The target is an ASCH domain-containing protein from Fibrobacter.

Target sequence: MQGKPSHYFVIRSPYVQLVLTGVKTFEWRTNAKMFANKRLAVAVSKSRAHEDDLQNDIAKWEKLWSKFLKKATAKDRETALAKLKRNRAKAEKLFDKTNGCGMIIGEIVTGDVATYEGLLGVPVLEFKLWPESEWMESPGGLGVRHMPERTGE

Starting binder: ARDGEPVELSEREVDRLRALFKSTFAVAERSGDSEEVIEAIADSYAGIRRAASLAEARRIFDDLQRLLREHGVDAEVSLVDQARRHYESVAAAQ

All structures and binding effects described here are computed predictions, not measurements.

## Y45->K

How would you describe the impact of Y45->K on binding? Strongly negative, according to the prediction. In the binder's second helix, Y45 rests against target F68 and hydrogen-bonds to target D76. Lysine keeps only the F68 contact, and binder R18 and F21 lose contacts too. A flexible, charged chain is probably a poor substitute for a ring here. The starting design remains the incumbent, the best so far.

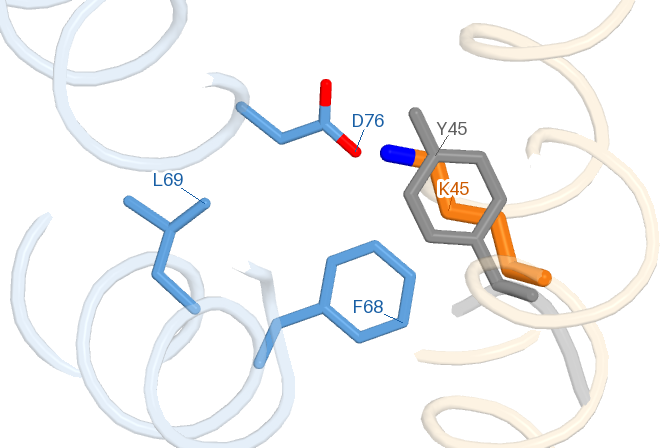
Y45->K, with the old side chain in gray, the new one in orange and target F68, L69 and D76 in blue. These views use one predicted model apiece and draw its polar contacts as dashes; only those that persist from model to model count as bonds in the text.

## E29->G

What does E29->G do to the binder's affinity for the target? It sharply lowers the predicted affinity. E29, in the binder's first helix, lies against target L64 and K67 and forms a salt bridge with the latter. Glycine makes no lasting contact and may also destabilize the helix, so the incumbent stays.

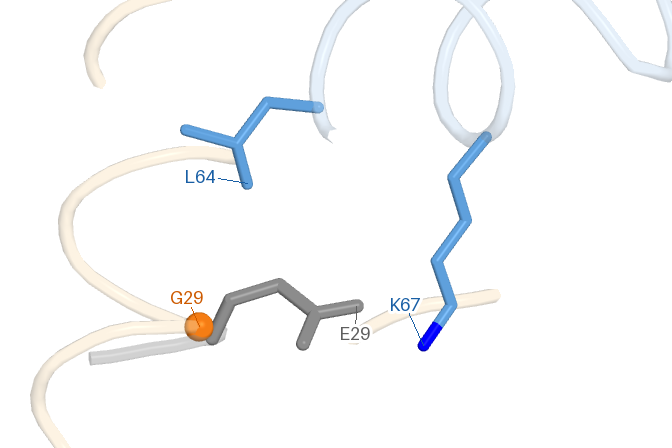
E29->G beside target L64 and K67.

## A75->M

Would you expect A75->M to loosen the binder's hold? No, the modelled hold is about the same. In the binder's fourth helix, A75 touches target A114, T115 and Y116. Methionine also reaches target F26, W28 and L120, but a backbone hydrogen bond to T115 disappears. Gain and loss may cancel, and the mutation is not kept.

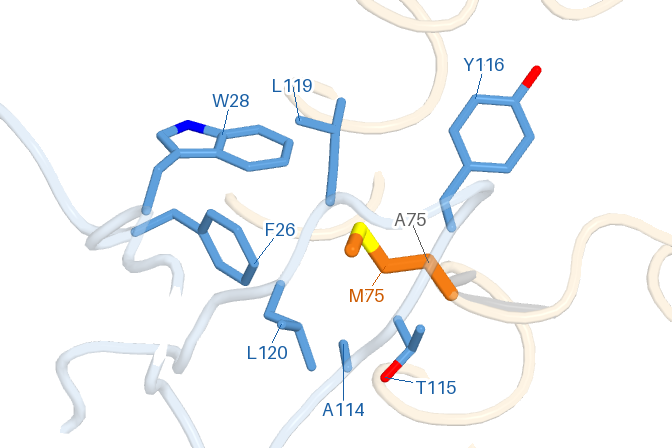
A75->M among target F26, W28, A114, T115, Y116 and L120.

## K22->E

Suppose K22->E is introduced: what happens to binding? It is predicted to weaken. From the first helix, K22 lies against target W61, W65 and F68. Glutamate loses W61, while binder R18 and S23 also give up interactions. A shorter chain ending in a carboxylate probably suits this aromatic patch less well. Lysine stays.

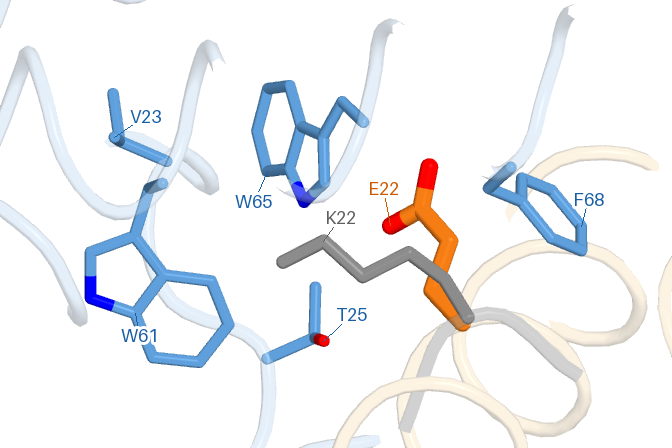
K22->E with target T25, W61, W65 and F68.

## R49->Y

Can you tell whether R49->Y affects binding? It seems to: computed binding weakens. R49, in the second helix, forms a salt bridge with target D76. Tyrosine still touches that aspartate but cannot pair with its charge, and binder R50 loses its hydrogen bond to the backbone of target K71. These polar losses plausibly explain the result, and the mutant is set aside.

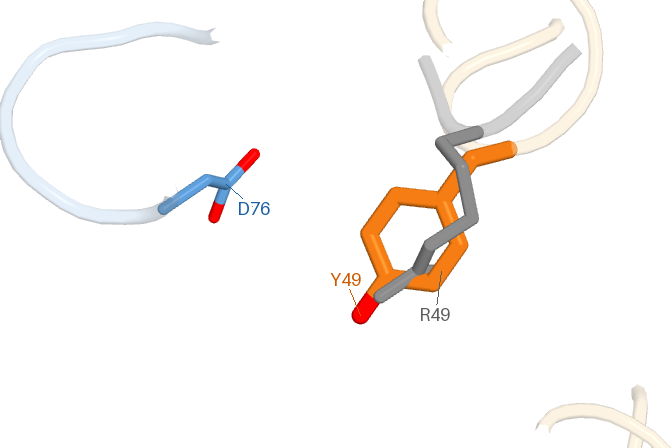
R49->Y next to target D76.

## D74->N

Does D74->N make this a better binder? No, it is predicted to be much the same. Aspartate and asparagine alike only graze target T115 from the fourth helix, so the charge seems to matter little there. The incumbent is unchanged.

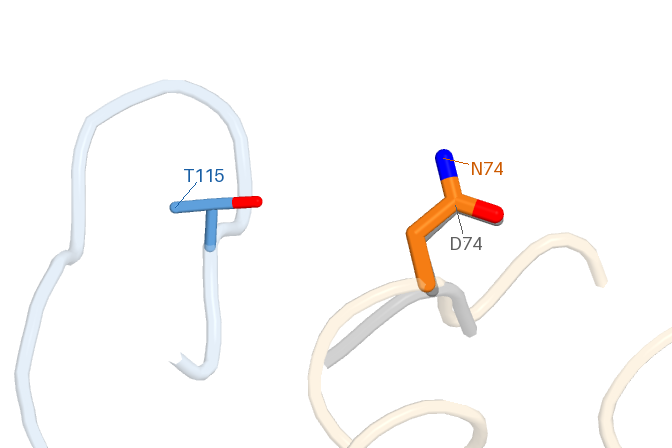
D74->N near target T115.

## L20->F + S78->P

How would you describe the impact of L20->F + S78->P? Very negative, the prediction says. In the incumbent, first-helix L20 sits on target P123 and L125, and fourth-helix S78 hydrogen-bonds to the backbone of target V113. The mutant cannot be placed reliably on the target, so its contacts are unknown. Proline lacks serine's hydroxyl and tends to disrupt helices, but its effect cannot be separated from the phenylalanine's. Neither is kept.

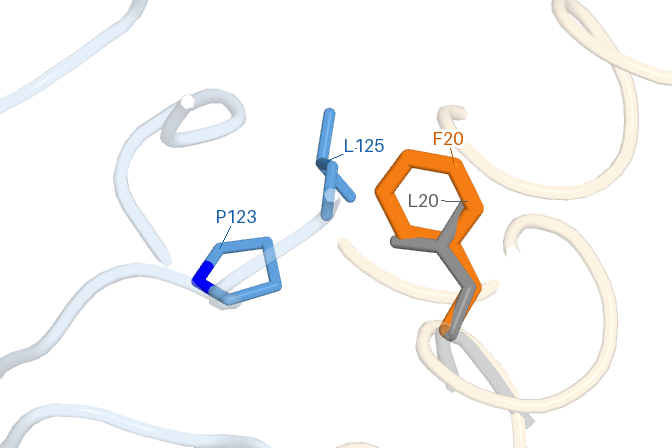
L20->F with target P123 and L125, the mutant overlaid on the incumbent's pose.

## R18->M

What does R18->M do to affinity? It raises the predicted affinity. R18, in the first helix, touches target W65 and A80 and forms a salt bridge with target D76, but it also sits near the positive charge of target K83. Methionine retains only the A80 contact. Elsewhere, binder K22 leaves target W61, and binder Y45 loses its hydrogen bond to D76.

Those losses do not explain a gain, though relief from repulsion by K83 might. This mutant becomes the incumbent.

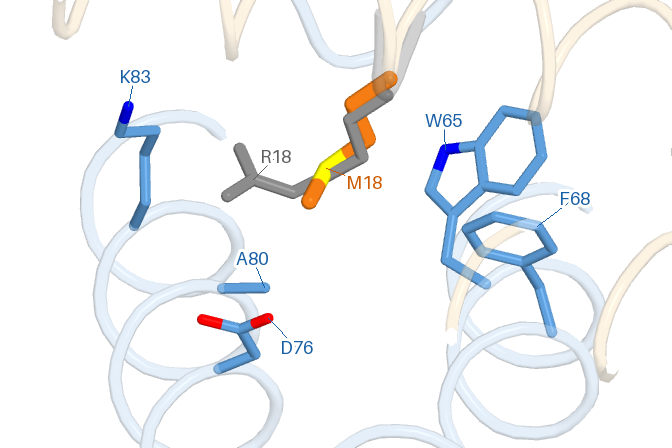
R18->M among target W65, F68, D76, A80 and K83.

## K22->R + Q82->W

Would you expect K22->R + Q82->W to loosen the binder's hold? Yes, the modelled hold loosens greatly. Arginine touches target W65 and F68 just as lysine does. In the fourth helix, Q82 rests on target D112 and hydrogen-bonds to its backbone, whereas tryptophan merely brushes target N37 and D112. Binder S78 and L79 lose interactions as well. The contacts point toward the bulky tryptophan without proving it responsible, and both mutations are dropped.

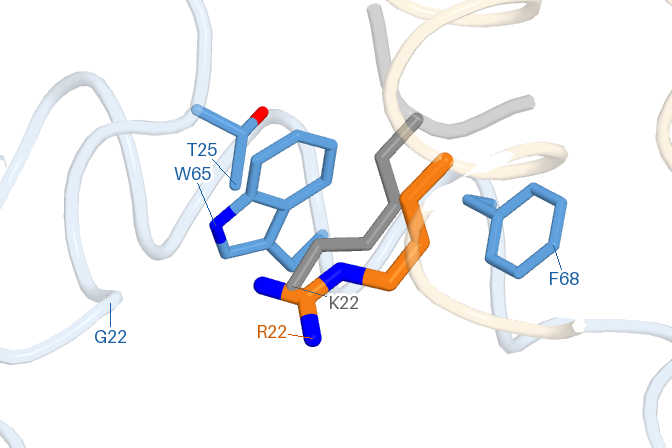
K22->R with target G22, T25, W65 and F68.

## S23->N + Q82->D

Suppose the binder carries S23->N + Q82->D: what happens to binding? It is expected to weaken severely. First-helix S23 hydrogen-bonds to both the side chain and backbone of target T25, and asparagine loses the backbone bond despite gaining contact with target P123. Aspartate at 82 gives up glutamine's hydrogen bond and puts a negative charge beside target D112. Either change could hurt, and the incumbent stands.

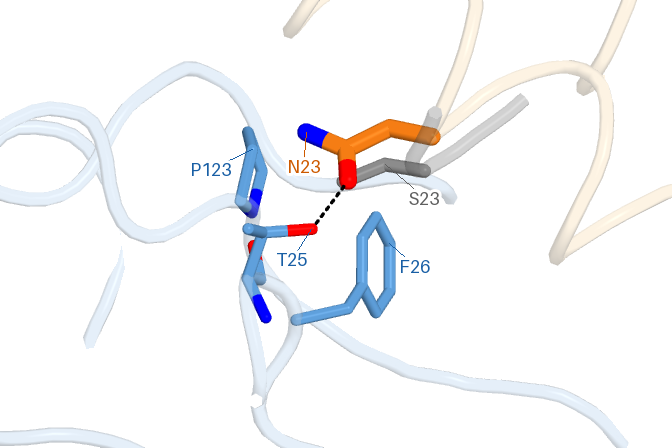
S23->N beside target T25, F26 and P123.

## F25->I

Can you tell whether F25->I affects binding? Apparently so: predicted binding weakens. F25, in the first helix, spans target L64, K67 and F68. Isoleucine is still hydrophobic but no longer reaches K67, and binder E29 also stops packing against that lysine. The broad ring probably covers this surface better than a short, branched chain. Phenylalanine stays.

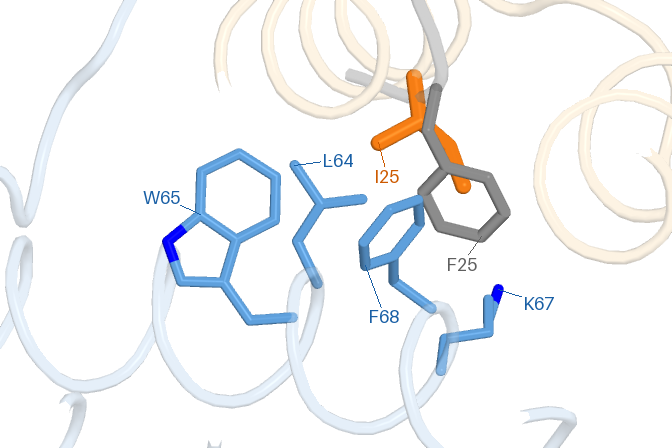
F25->I against target L64, W65, K67 and F68.

## R16->W + L20->Y

Does R16->W + L20->Y make this a better binder? Yes, it is predicted to. In the first helix, R16 touches target L125 and forms a salt bridge with target E126. Tryptophan trades that bridge for a hydrogen bond and lies across target V109, L125 and E126. One turn along, tyrosine preserves leucine's contacts with target P123 and L125, and binder A19 now meets L125 too.

The rings may bury this stretch of strand more fully, though neither can take the credit alone. Both join M18 in the new incumbent.

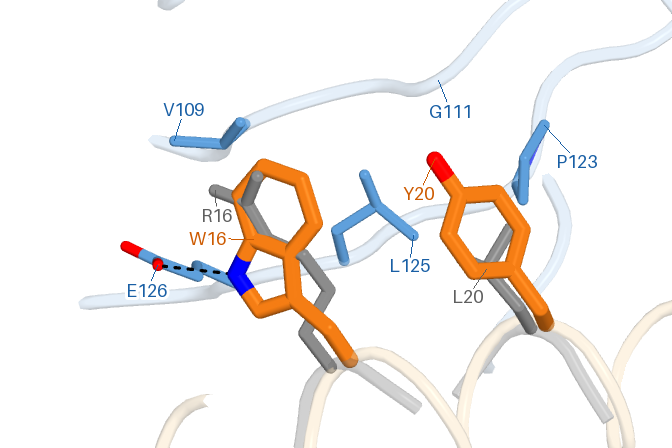
R16->W + L20->Y with target V109, P123, L125 and E126.

## F25->D

How would you describe the impact of F25->D? Heavily negative, by prediction. The ring that covers target L64, K67 and F68 gives way to a small, charged group, and no dependable bound arrangement emerges. As with isoleucine, lost coverage is a likely cause, perhaps compounded by the cost of burying a carboxylate. The mutant is discarded.

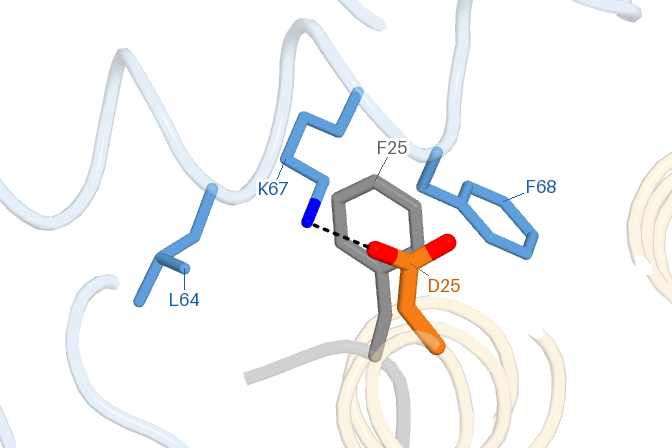
F25->D with target L64, K67 and F68.

## K22->M

What does K22->M do to affinity? The computed affinity rises. The incumbent's lysine touches target W65 and F68, and methionine extends this to target T25, W61 and L64. Nearby, binder M18 gains contact with W65, and binder S23 recovers a hydrogen bond to T25. A long, uncharged chain appears to nestle among these aromatic residues better than a charged one, consistent with the glutamate result. The mutant takes over as incumbent.

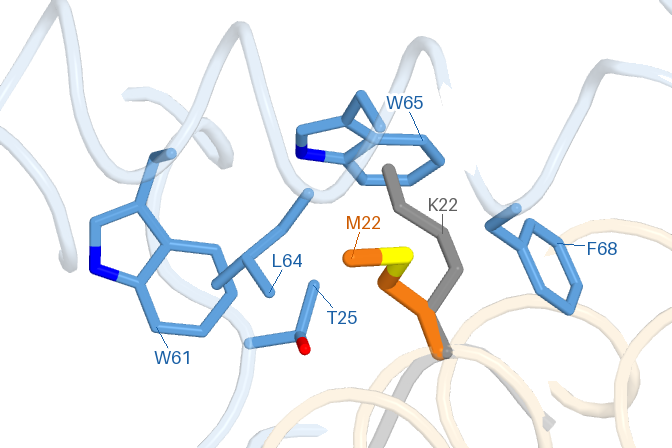
K22->M among target T25, W61, L64, W65 and F68.

## Y20->K + Y45->E

Would you expect Y20->K + Y45->E to loosen the binder's hold? Yes, the predicted hold is far looser. Lysine at 20 keeps target L125 but loses target P123, while glutamate at 45 still touches target F68. Binder W16 also loses its hydrogen bond to target E126, and binder F25 leaves target L64. Both mutations swap a ring for a charge against nonpolar surface, so either could be responsible. Neither is kept.

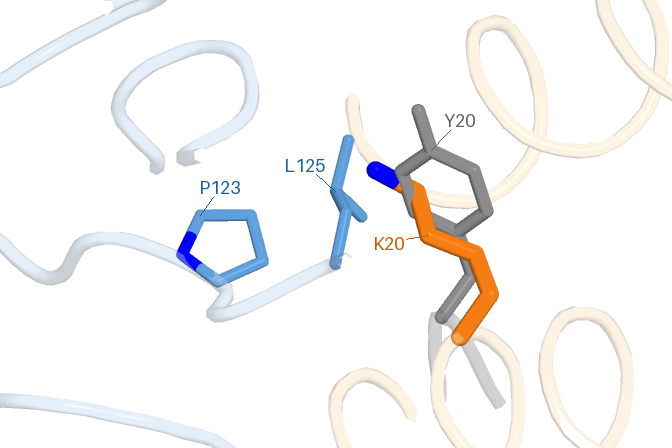
Y20->K beside target P123 and L125.

## V27->Y

Suppose V27->Y is introduced: what happens to binding? Little change is predicted. First-helix V27 touches target F26. Tyrosine also reaches target A114 and L119 and hydrogen-bonds to the L119 backbone, while binder A75 loses target L120. The contacts do not explain why the extra reach brings no benefit. Valine stays.

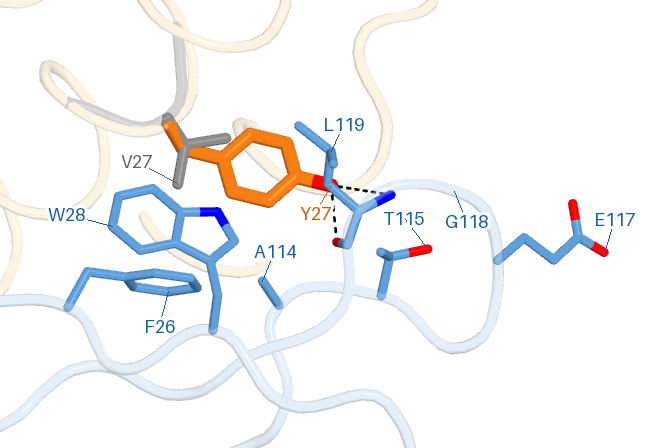
V27->Y with target F26, W28, A114 and L119.

## What this target wants

The best design carries R16->W + R18->M + L20->Y + K22->M. It is predicted to bind far better than the starting design, and its interface is modelled with confidence.

Final binder: ARDGEPVELSEREVDWLMAYFMSTFAVAERSGDSEEVIEAIADSYAGIRRAASLAEARRIFDDLQRLLREHGVDAEVSLVDQARRHYESVAAAQ

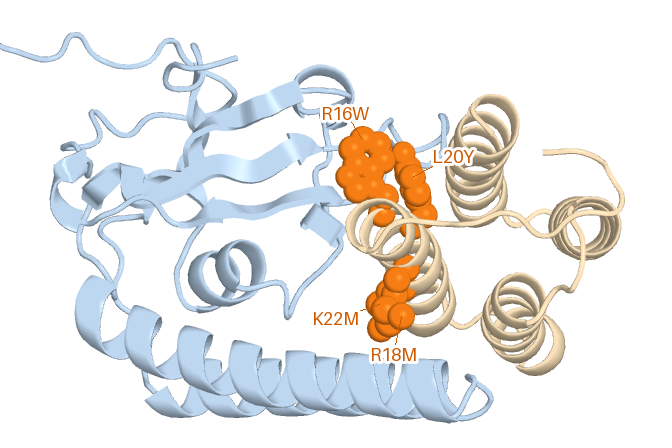
The final complex, with the target in pale blue, the binder in pale orange and the side chains changed from the start as orange spheres.

The predictions favor a largely hydrophobic face on the binder's first helix. Against the target's helical patch of W61, L64, W65 and F68, that means methionine at binder position 22 and phenylalanine at 25, backed by tyrosine at 45 in the second helix. At 18, near target K83, methionine fares better than arginine. Over target P123, L125 and E126, tryptophan at 16 and tyrosine at 20 are favored as a pair.

Around this core, the predictions favor keeping the salt bridges from binder E29 to target K67 and from binder R49 to target D76. Binder S23, S78 and Q82 hydrogen-bond to the target's backbone and also look worth keeping, though each is changed only alongside another mutation.

The changes to avoid are acidic residues at binder positions 22 and 25, loss of the ring at 25 or 45 and, less certainly, proline at 78 or a bulky or acidic residue facing target D112. Extra contact alone is not enough: larger side chains at 27 and 75 touch more of the target with no predicted gain.